A lone tyrosine stood among the methionines, valines and isoleucines of a mostly helical site on the target, a bacterial PRD domain-containing protein.

Target sequence: MNLETRLEILHSSSVIDTDTKDIMVKIINMFKDKYNIILTEENASMMVTHISMAIMRVKNNEDIKSIDVAAYQEVLENENYEKVLEIYDDILAISNISFPEDEKKYILVNICVILENI

Starting binder: SPKKTKIQKAQMRRRLYDILEIGLIILKLHGLDLDIEVARLFMKGSGSQSIIDEMAEFLKDEHAKGGKKAATEKFKKKIDAYVDSQ

This is the structural model for those sequences.
């Protein structure tokens, strides 16, 4: 399976709407075009699934529980932290979604994992 | 294999919770019309095969029982125990 197929299954099963699918395609292309990072099912299925669900939760006014404090401390100490924030800002600009703090922190976690594995 | 970092555990926990939420949404909207193998494809790479199989059986059983909130919270405790053991 690839990321395009993952998004199509989420969309065809009505878990995500068309707007969210289109946002995720733009995010995947942004990683390639701006950061020269090729997102694949192997390296990014988890981030793609999470951001898709985070967008839908924001649209549905749904909250999640806070991330473990110690895990977030590791994000703040990540050597790539400035690049993680830059990528997050690009995701925010593409999605035009006001992510609550608890969703933002998990998005930052996912970006950290992407950058650690390249 | 080395023990997972706090970031890796947090990612794994959020991922398993999201996949459970996806499964519950699909059951609510479609019943069991969606192939369970499609749900397994979403779960691929999210954890060991044992937690994925337990989640698939939970979703199948929960559909038959009418989807109870208390049962969902009980399964989240299984996810927590799995993540904590990693």
């Amino acid at each position: 399976m690839n990321l395009e197929t993952r998004l199509e299954i989420l969309h065809s099963s009505s878990v995500i709407d068309t707007d969210t699918k289109d946002i995720m395609v733009k995010i995947i292309n942004m990683f390639k075009d701006k950061y020269n990072i090729i997102l694949t099912e192997e390296n990014a299925s988890m981030m793609v699934t999470h951001i898709s669900m985070a967008i839908m939760r924001v649209k549905n006014n749904e909250d999640i529980k806070s991330i473990d404090v110690a895990a977030y401390q590791e994000v703040l100490e990540n050597e790539n932290y400035e690049k993680v924030l830059e990528i997050y800002d690009d995701i925010l600009a593409i999605s035009n979604i006001s992510f609550p703090e608890d969703e933002k922190k998990y998005i930052l976690v996912n970006i950290c994992v992407i950058l650690e594995n390249i | 294999s080395p023990k997972k970092t706090k970031i890796q555990k947090a990612q794994m926990r959020r991922r398993l919770y999201d996949i459970l939420e996806i499964g519950l949404i699909i059951l609510k909207l479609h019943g069991l019309d969606l192939d369970i193998e499609v749900a397994r494809l979403f779960m691929k790479g999210s954890g060991s095969q044992s937690i994925i199989d337990e989640m698939a059986e939970f979703l199948k059983d929960e559909h038959a029982k009418g989807g109870k909130k208390a049962a969902t919270e009980k399964f989240k405790k299984k996810i927590d125990a799995y993540v904590d053991s990693q």

All structures and binding outcomes here were computational estimates, and none was measured. Each mutant of the binder was compared with the baseline, the best design up to that point.

The first mutant had tyrosine in place of Lys6 and phenylalanine in place of Leu41. Lys6, on the binder's first helix, had rested against target Ala70, Ala71 and Glu74, and Leu41, on the second, against target Met1. The predicted effect was neutral. Tyr6 added a backbone hydrogen bond to Glu74 and Phe41 reached target Ile9, but the extra contacts brought no evident benefit, and neither swap was kept.

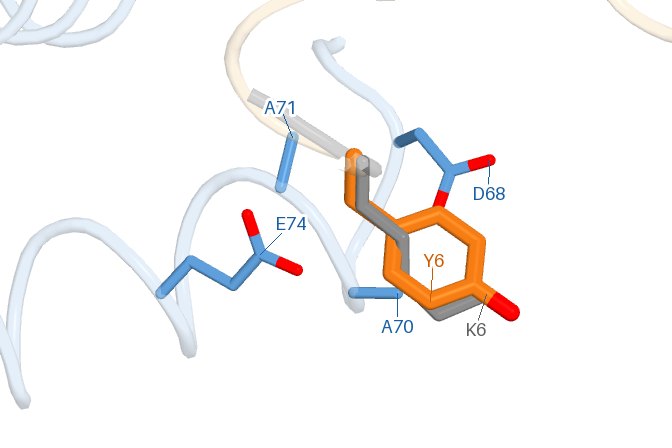
Tyrosine (orange) in place of Lys6 (gray), with target Ala70, Ala71 and Glu74 in blue. These views use one predicted model apiece and draw its polar contacts as dashes; the description keeps to bonds found in a majority of the models.

The same positions next received arginine in place of Lys6, beside target Glu74, and lysine in place of Leu41, beside target Met1. A predicted gain made this the baseline. The binder's Arg6 formed a salt bridge with Glu74, while Lys41 only grazed the target. The charge pairing may have helped, though the swaps were not tested separately.

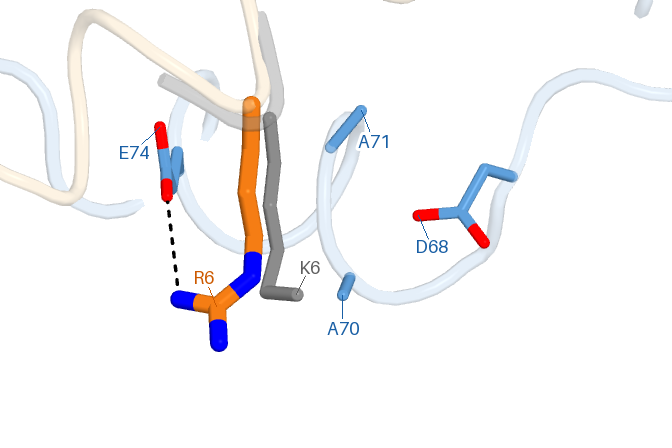
Arginine in place of Lys6, with target Ala70, Ala71 and Glu74.

Three swaps followed together: lysine in place of the binder's Arg6, alanine in place of Arg15 and phenylalanine in place of Gly47. Arg6 had paired with target Glu74, Arg15 had leaned on target Met46, and Gly47, in a loop, had lacked a steady partner. The modelled interaction got much stronger, and all three were carried forward. The salt bridge disappeared, but Ala15 and Phe47 both touched Met46. That methionine plausibly preferred a methyl group and an aromatic ring to a charged neighbor, although no swap could be credited alone.

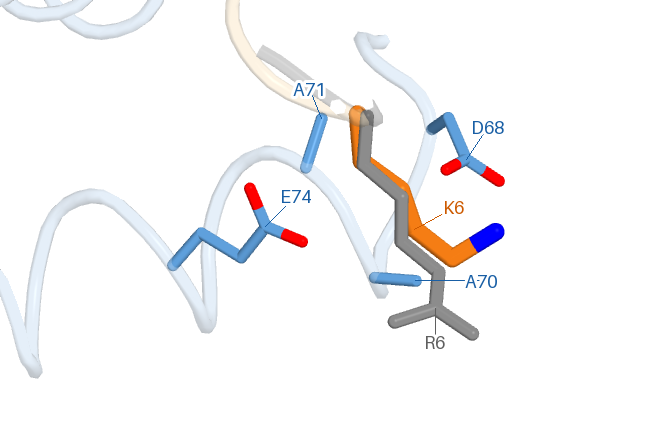
Lysine in place of binder Arg6, with target Ala70, Ala71 and Glu74.

Serine in place of Ile7 was paired with lysine in place of Phe42. Ile7 had lain against target Glu74, Val75 and Cys112, and Phe42 against target Met1, Arg6, Ile9 and Leu10. The predicted loss was large. Ser7 hydrogen-bonded to target Ala71 and Glu74 but no longer reached Val75 or Cys112, and Lys42 made only glancing contact. Polar side chains probably could not replace the nonpolar packing at one or both positions.

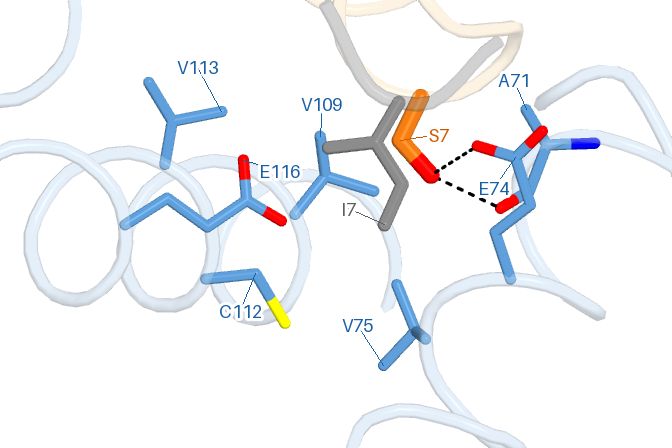
Serine in place of Ile7, with target Ala71, Glu74, Val75 and Cys112.

The next mutant put tyrosine in place of Phe47, the loop residue lying on target Met46. By the score it was level with the baseline, which stayed. Tyr47 held the same contact, suggesting that the ring did the packing and the added hydroxyl mattered little.

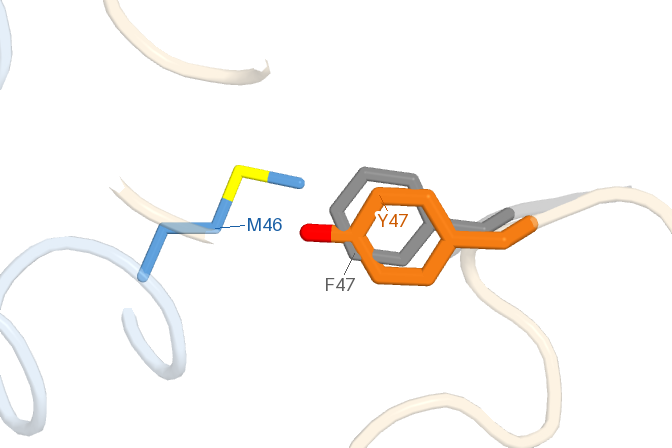
Tyrosine in place of Phe47, with target Met46.

Methionine in place of Arg14 came with glutamine in place of Glu21. Arg14 had touched target His50, Ile64 and Tyr106, near the like charge of target Arg57. Glu21 had touched target Met53 and formed a salt bridge with Arg57, close to target Glu62. There was no appreciable predicted change. Met14 kept the packing partners, and Gln21 hydrogen-bonded to Arg57 and Glu62. Relief of charge repulsion may have offset the missing salt bridge, and neither swap was retained.

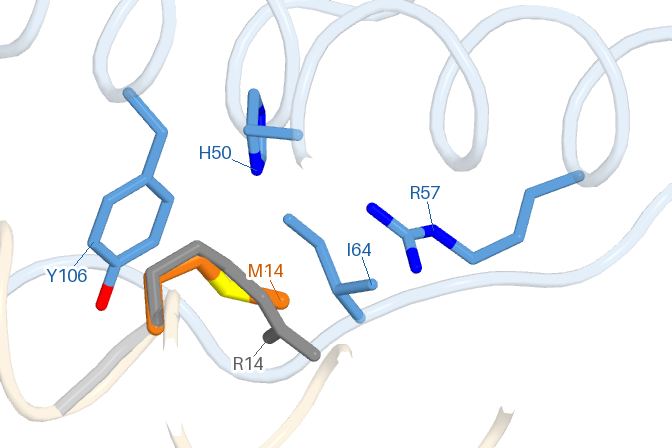
Methionine in place of Arg14, with target His50, Arg57, Ile64 and Tyr106.

Farther along the first helix, lysine went in place of Ile25, a neighbor of target Val15. The modelled interaction stayed about as strong, leaving the baseline unchanged. Lys25 gave up Val15 and merely brushed target Met53 and Glu62, so the original contact probably contributed little.

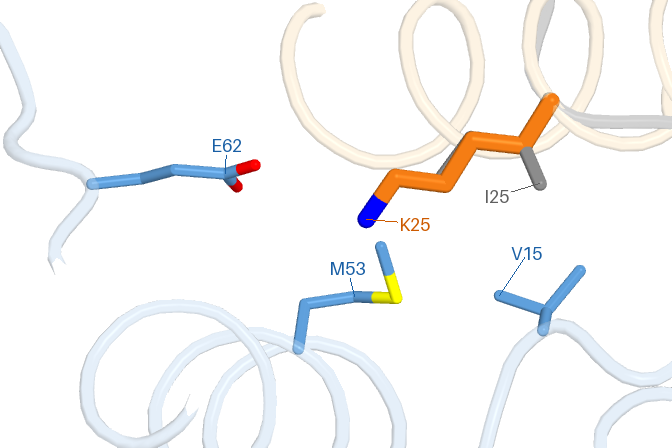
Lysine in place of Ile25, with target Val15, Met53 and Glu62.

Leucine was then tried in place of Glu21, which had met target Met53 and sat between the opposite charges of target Arg57 and Glu62. Neither gain nor loss was predicted, and glutamate remained. Leu21 still touched Met53 but could form no salt bridge. Attraction to Arg57 and repulsion from Glu62 may have roughly cancelled for the glutamate.

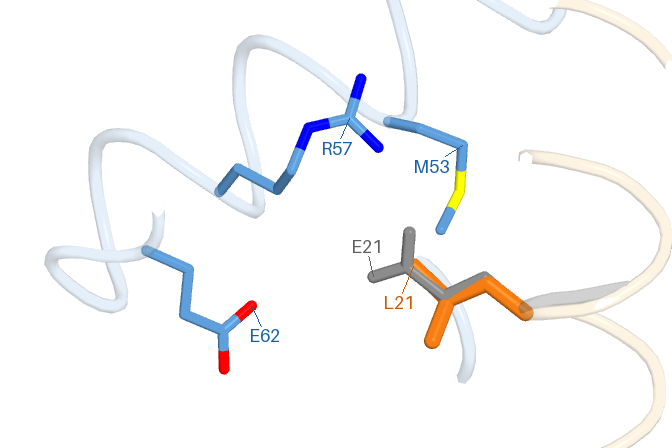
Leucine in place of Glu21, with target Met53, Arg57 and Glu62.

Another mutant combined glutamine in place of Arg14 with isoleucine in place of Phe47. The arginine had contacted target His50, Ile64 and Tyr106, and the phenylalanine target Met46. This pair was far inferior by the score. Gln14 lost Ile64, while Ile47 still touched Met46. Since methionine at 14 and tyrosine at 47 had been tolerated, the cause could have been reduced nonpolar reach at 14, the missing ring at 47, or both.

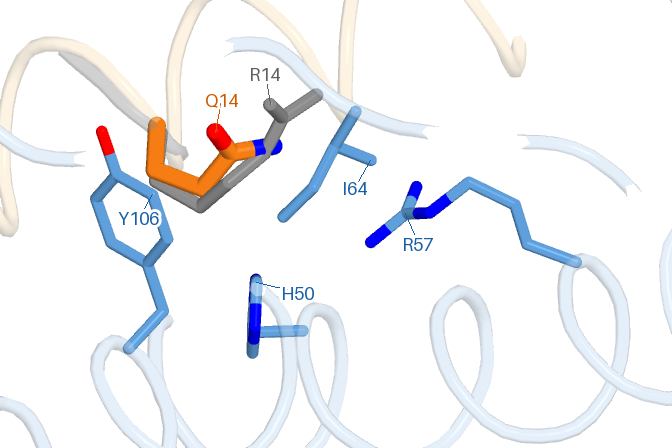
Glutamine in place of Arg14, with target His50, Arg57, Ile64 and Tyr106.

Arginine in place of Phe42 was tested alone. The phenylalanine had covered target Met1, Arg6, Ile9 and Leu10, with a backbone hydrogen bond to that arginine. The predicted effect was strongly negative. Of those partners, Arg42 kept only Ile9. A flexible, charged side chain was probably a poor substitute for a ring on this largely hydrophobic patch.

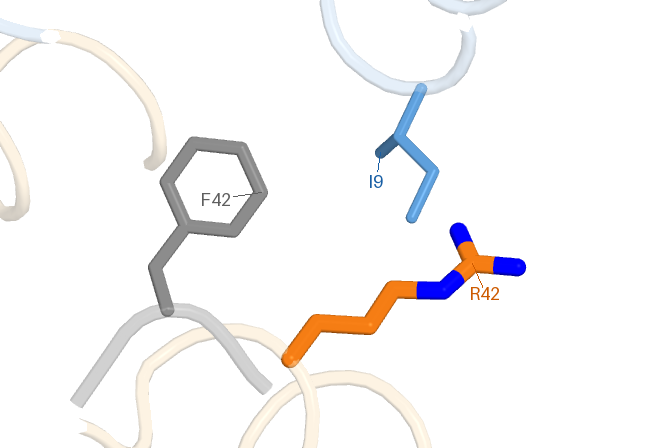
Arginine in place of Phe42, with target Ile9 and the old binder overlaid on the new pose.

Next came glutamate in place of Ala10, whose methyl group had touched target Ile67. The mutant tied with the baseline by the score and was set aside. Glu10 hydrogen-bonded to target Tyr106 and the backbone of target Asp68, while binder Ile7 slipped off target Cys112. The cost of stripping water from a carboxylate may have consumed what the new bonds offered.

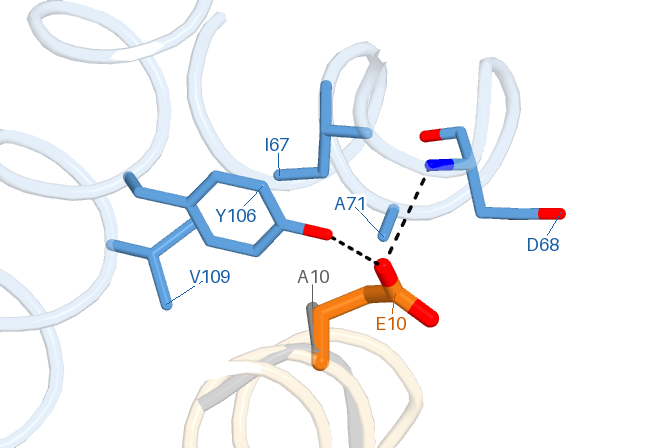
Glutamate in place of Ala10, with target Ile67, Asp68, Ala71 and Tyr106.

Isoleucine in place of Gln11 accompanied glutamate in place of Phe42. Gln11 had touched target Met46 and Val113 and hydrogen-bonded to target Asn110, while Phe42 had occupied the patch around target Ile9 and Leu10. The modelled interaction got much weaker. Ile11 traded the hydrogen bond for packing against Asn110 and target Val109, and Glu42 lost target Arg6 and Leu10. Removal of the ring was the likely cause, given the result with arginine, though Ile11 may have contributed.

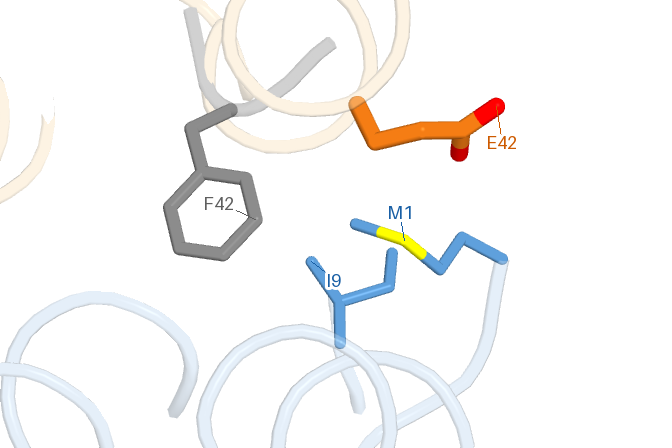
Glutamate in place of Phe42, with target Met1 and Ile9 and the old binder overlaid on the new pose.

Methionine went in place of Ile22, which had nestled among target Leu10, Val15 and Met53. The predicted effect was negligible, so isoleucine stayed. Met22 reached the same residues, suggesting that this spot accepted hydrophobic side chains of different shapes.

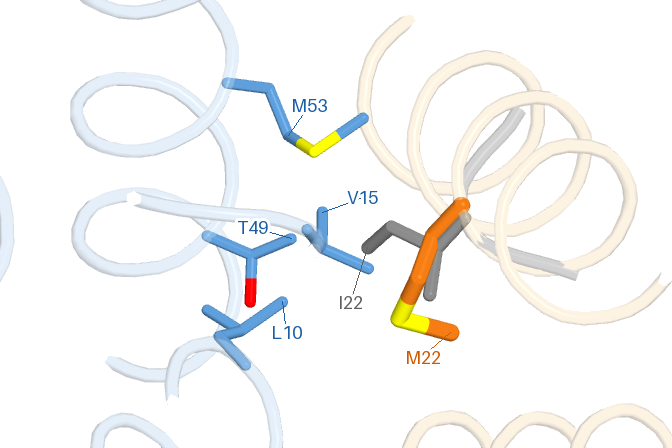
Methionine in place of Ile22, with target Leu10, Val15 and Met53.

With alanine in place of Asp18, the swap fell on a residue that had touched target His50 and Met53 and formed a salt bridge with target Arg57. Predicted binding hardly moved, and the baseline held. Ala18 only skimmed target Thr49, and binder Glu21 also lost its bridge to Arg57. These charge pairs apparently added little net benefit, perhaps because water competed for them.

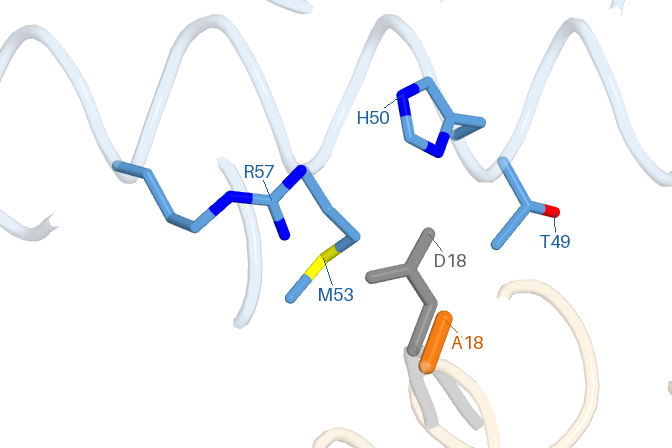
Alanine in place of Asp18, with target Thr49, His50, Met53 and Arg57.

A triple mutant carried glutamate in place of Lys6, arginine in place of Ile26 and tyrosine in place of Phe47. On the target, Lys6 had touched Ala70, Ala71 and Glu74, Ile26 had touched Ser13 and Val15, and Phe47 had touched Met46. The result was a predicted loss. All those contacts survived, Glu6 added a backbone hydrogen bond to Glu74, and Arg26 hydrogen-bonded to Ser13. Tyr47 alone had been neutral, so an acid near Glu74 or a charge against nonpolar Val15 was the likelier burden.

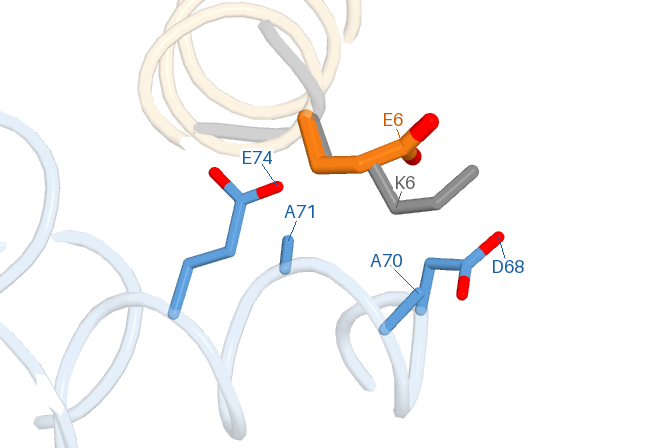
Glutamate in place of Lys6, with target Asp68, Ala70, Ala71 and Glu74.

On the second helix, alanine was put in place of Asp35, which had made no lasting contact with the target. This mutant was superior by the score and became the baseline. Ala35 had no steady partner either, so contacts did not explain the result. Alanine's greater tendency to form helices was one possible reason.

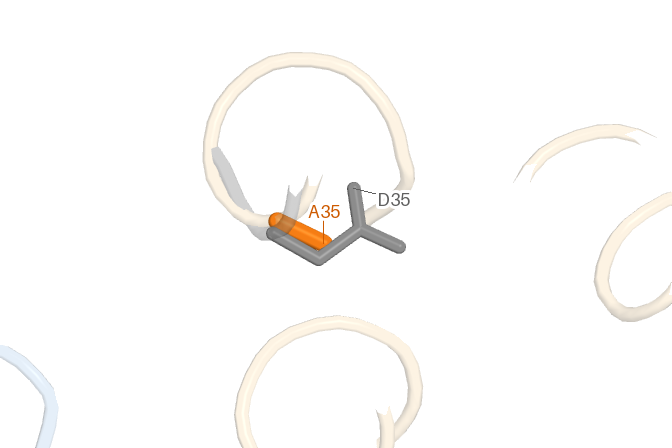
Alanine in place of Asp35, with no target residue near enough to be drawn.

That mutant was the best overall, with a large predicted gain over the start. It carried alanine in place of Arg15, alanine in place of Asp35, lysine in place of Leu41 and phenylalanine in place of Gly47, and its interface was modelled with confidence.

Final binder: SPKKTKIQKAQMRRALYDILEIGLIILKLHGLDLAIEVARKFMKGSFSQSIIDEMAEFLKDEHAKGGKKAATEKFKKKIDAYVDSQ

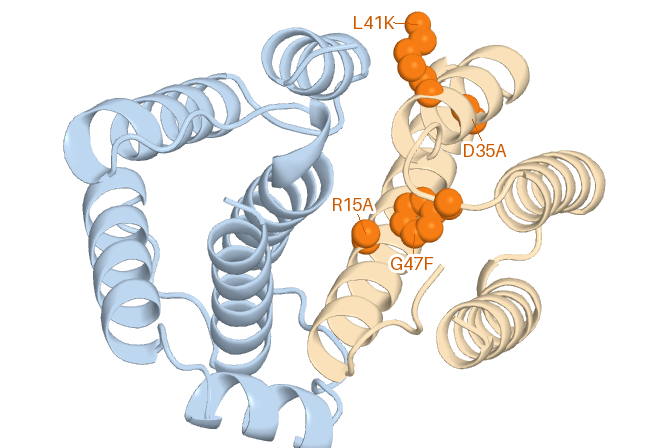
The whole final complex, with the target pale blue, the binder pale orange and side chains that differ from the start as orange spheres.

Against this target, the predictions favored nonpolar packing over added polar bonds. The clearest preference was for phenylalanine at binder position 42, against target Met1, Arg6, Ile9 and Leu10: every mutant with a charge there suffered a large predicted loss. Around target Met46, they favored alanine at 15 together with phenylalanine or tyrosine at 47. Isoleucine at 7 and a long side chain at 14 that reached target Ile64 also appeared useful, though only combined swaps supported this. Position 22 accepted isoleucine or methionine, and alanine was preferred to aspartate at 35, outside the contact surface.

The models were largely indifferent to salt bridges with target Arg57 and to the swaps tried at binder positions 10 and 25. They argued against giving up the ring at 42 and, more tentatively, against serine at 7, glutamine at 14, isoleucine at 47, an acid at 6 and arginine at 26.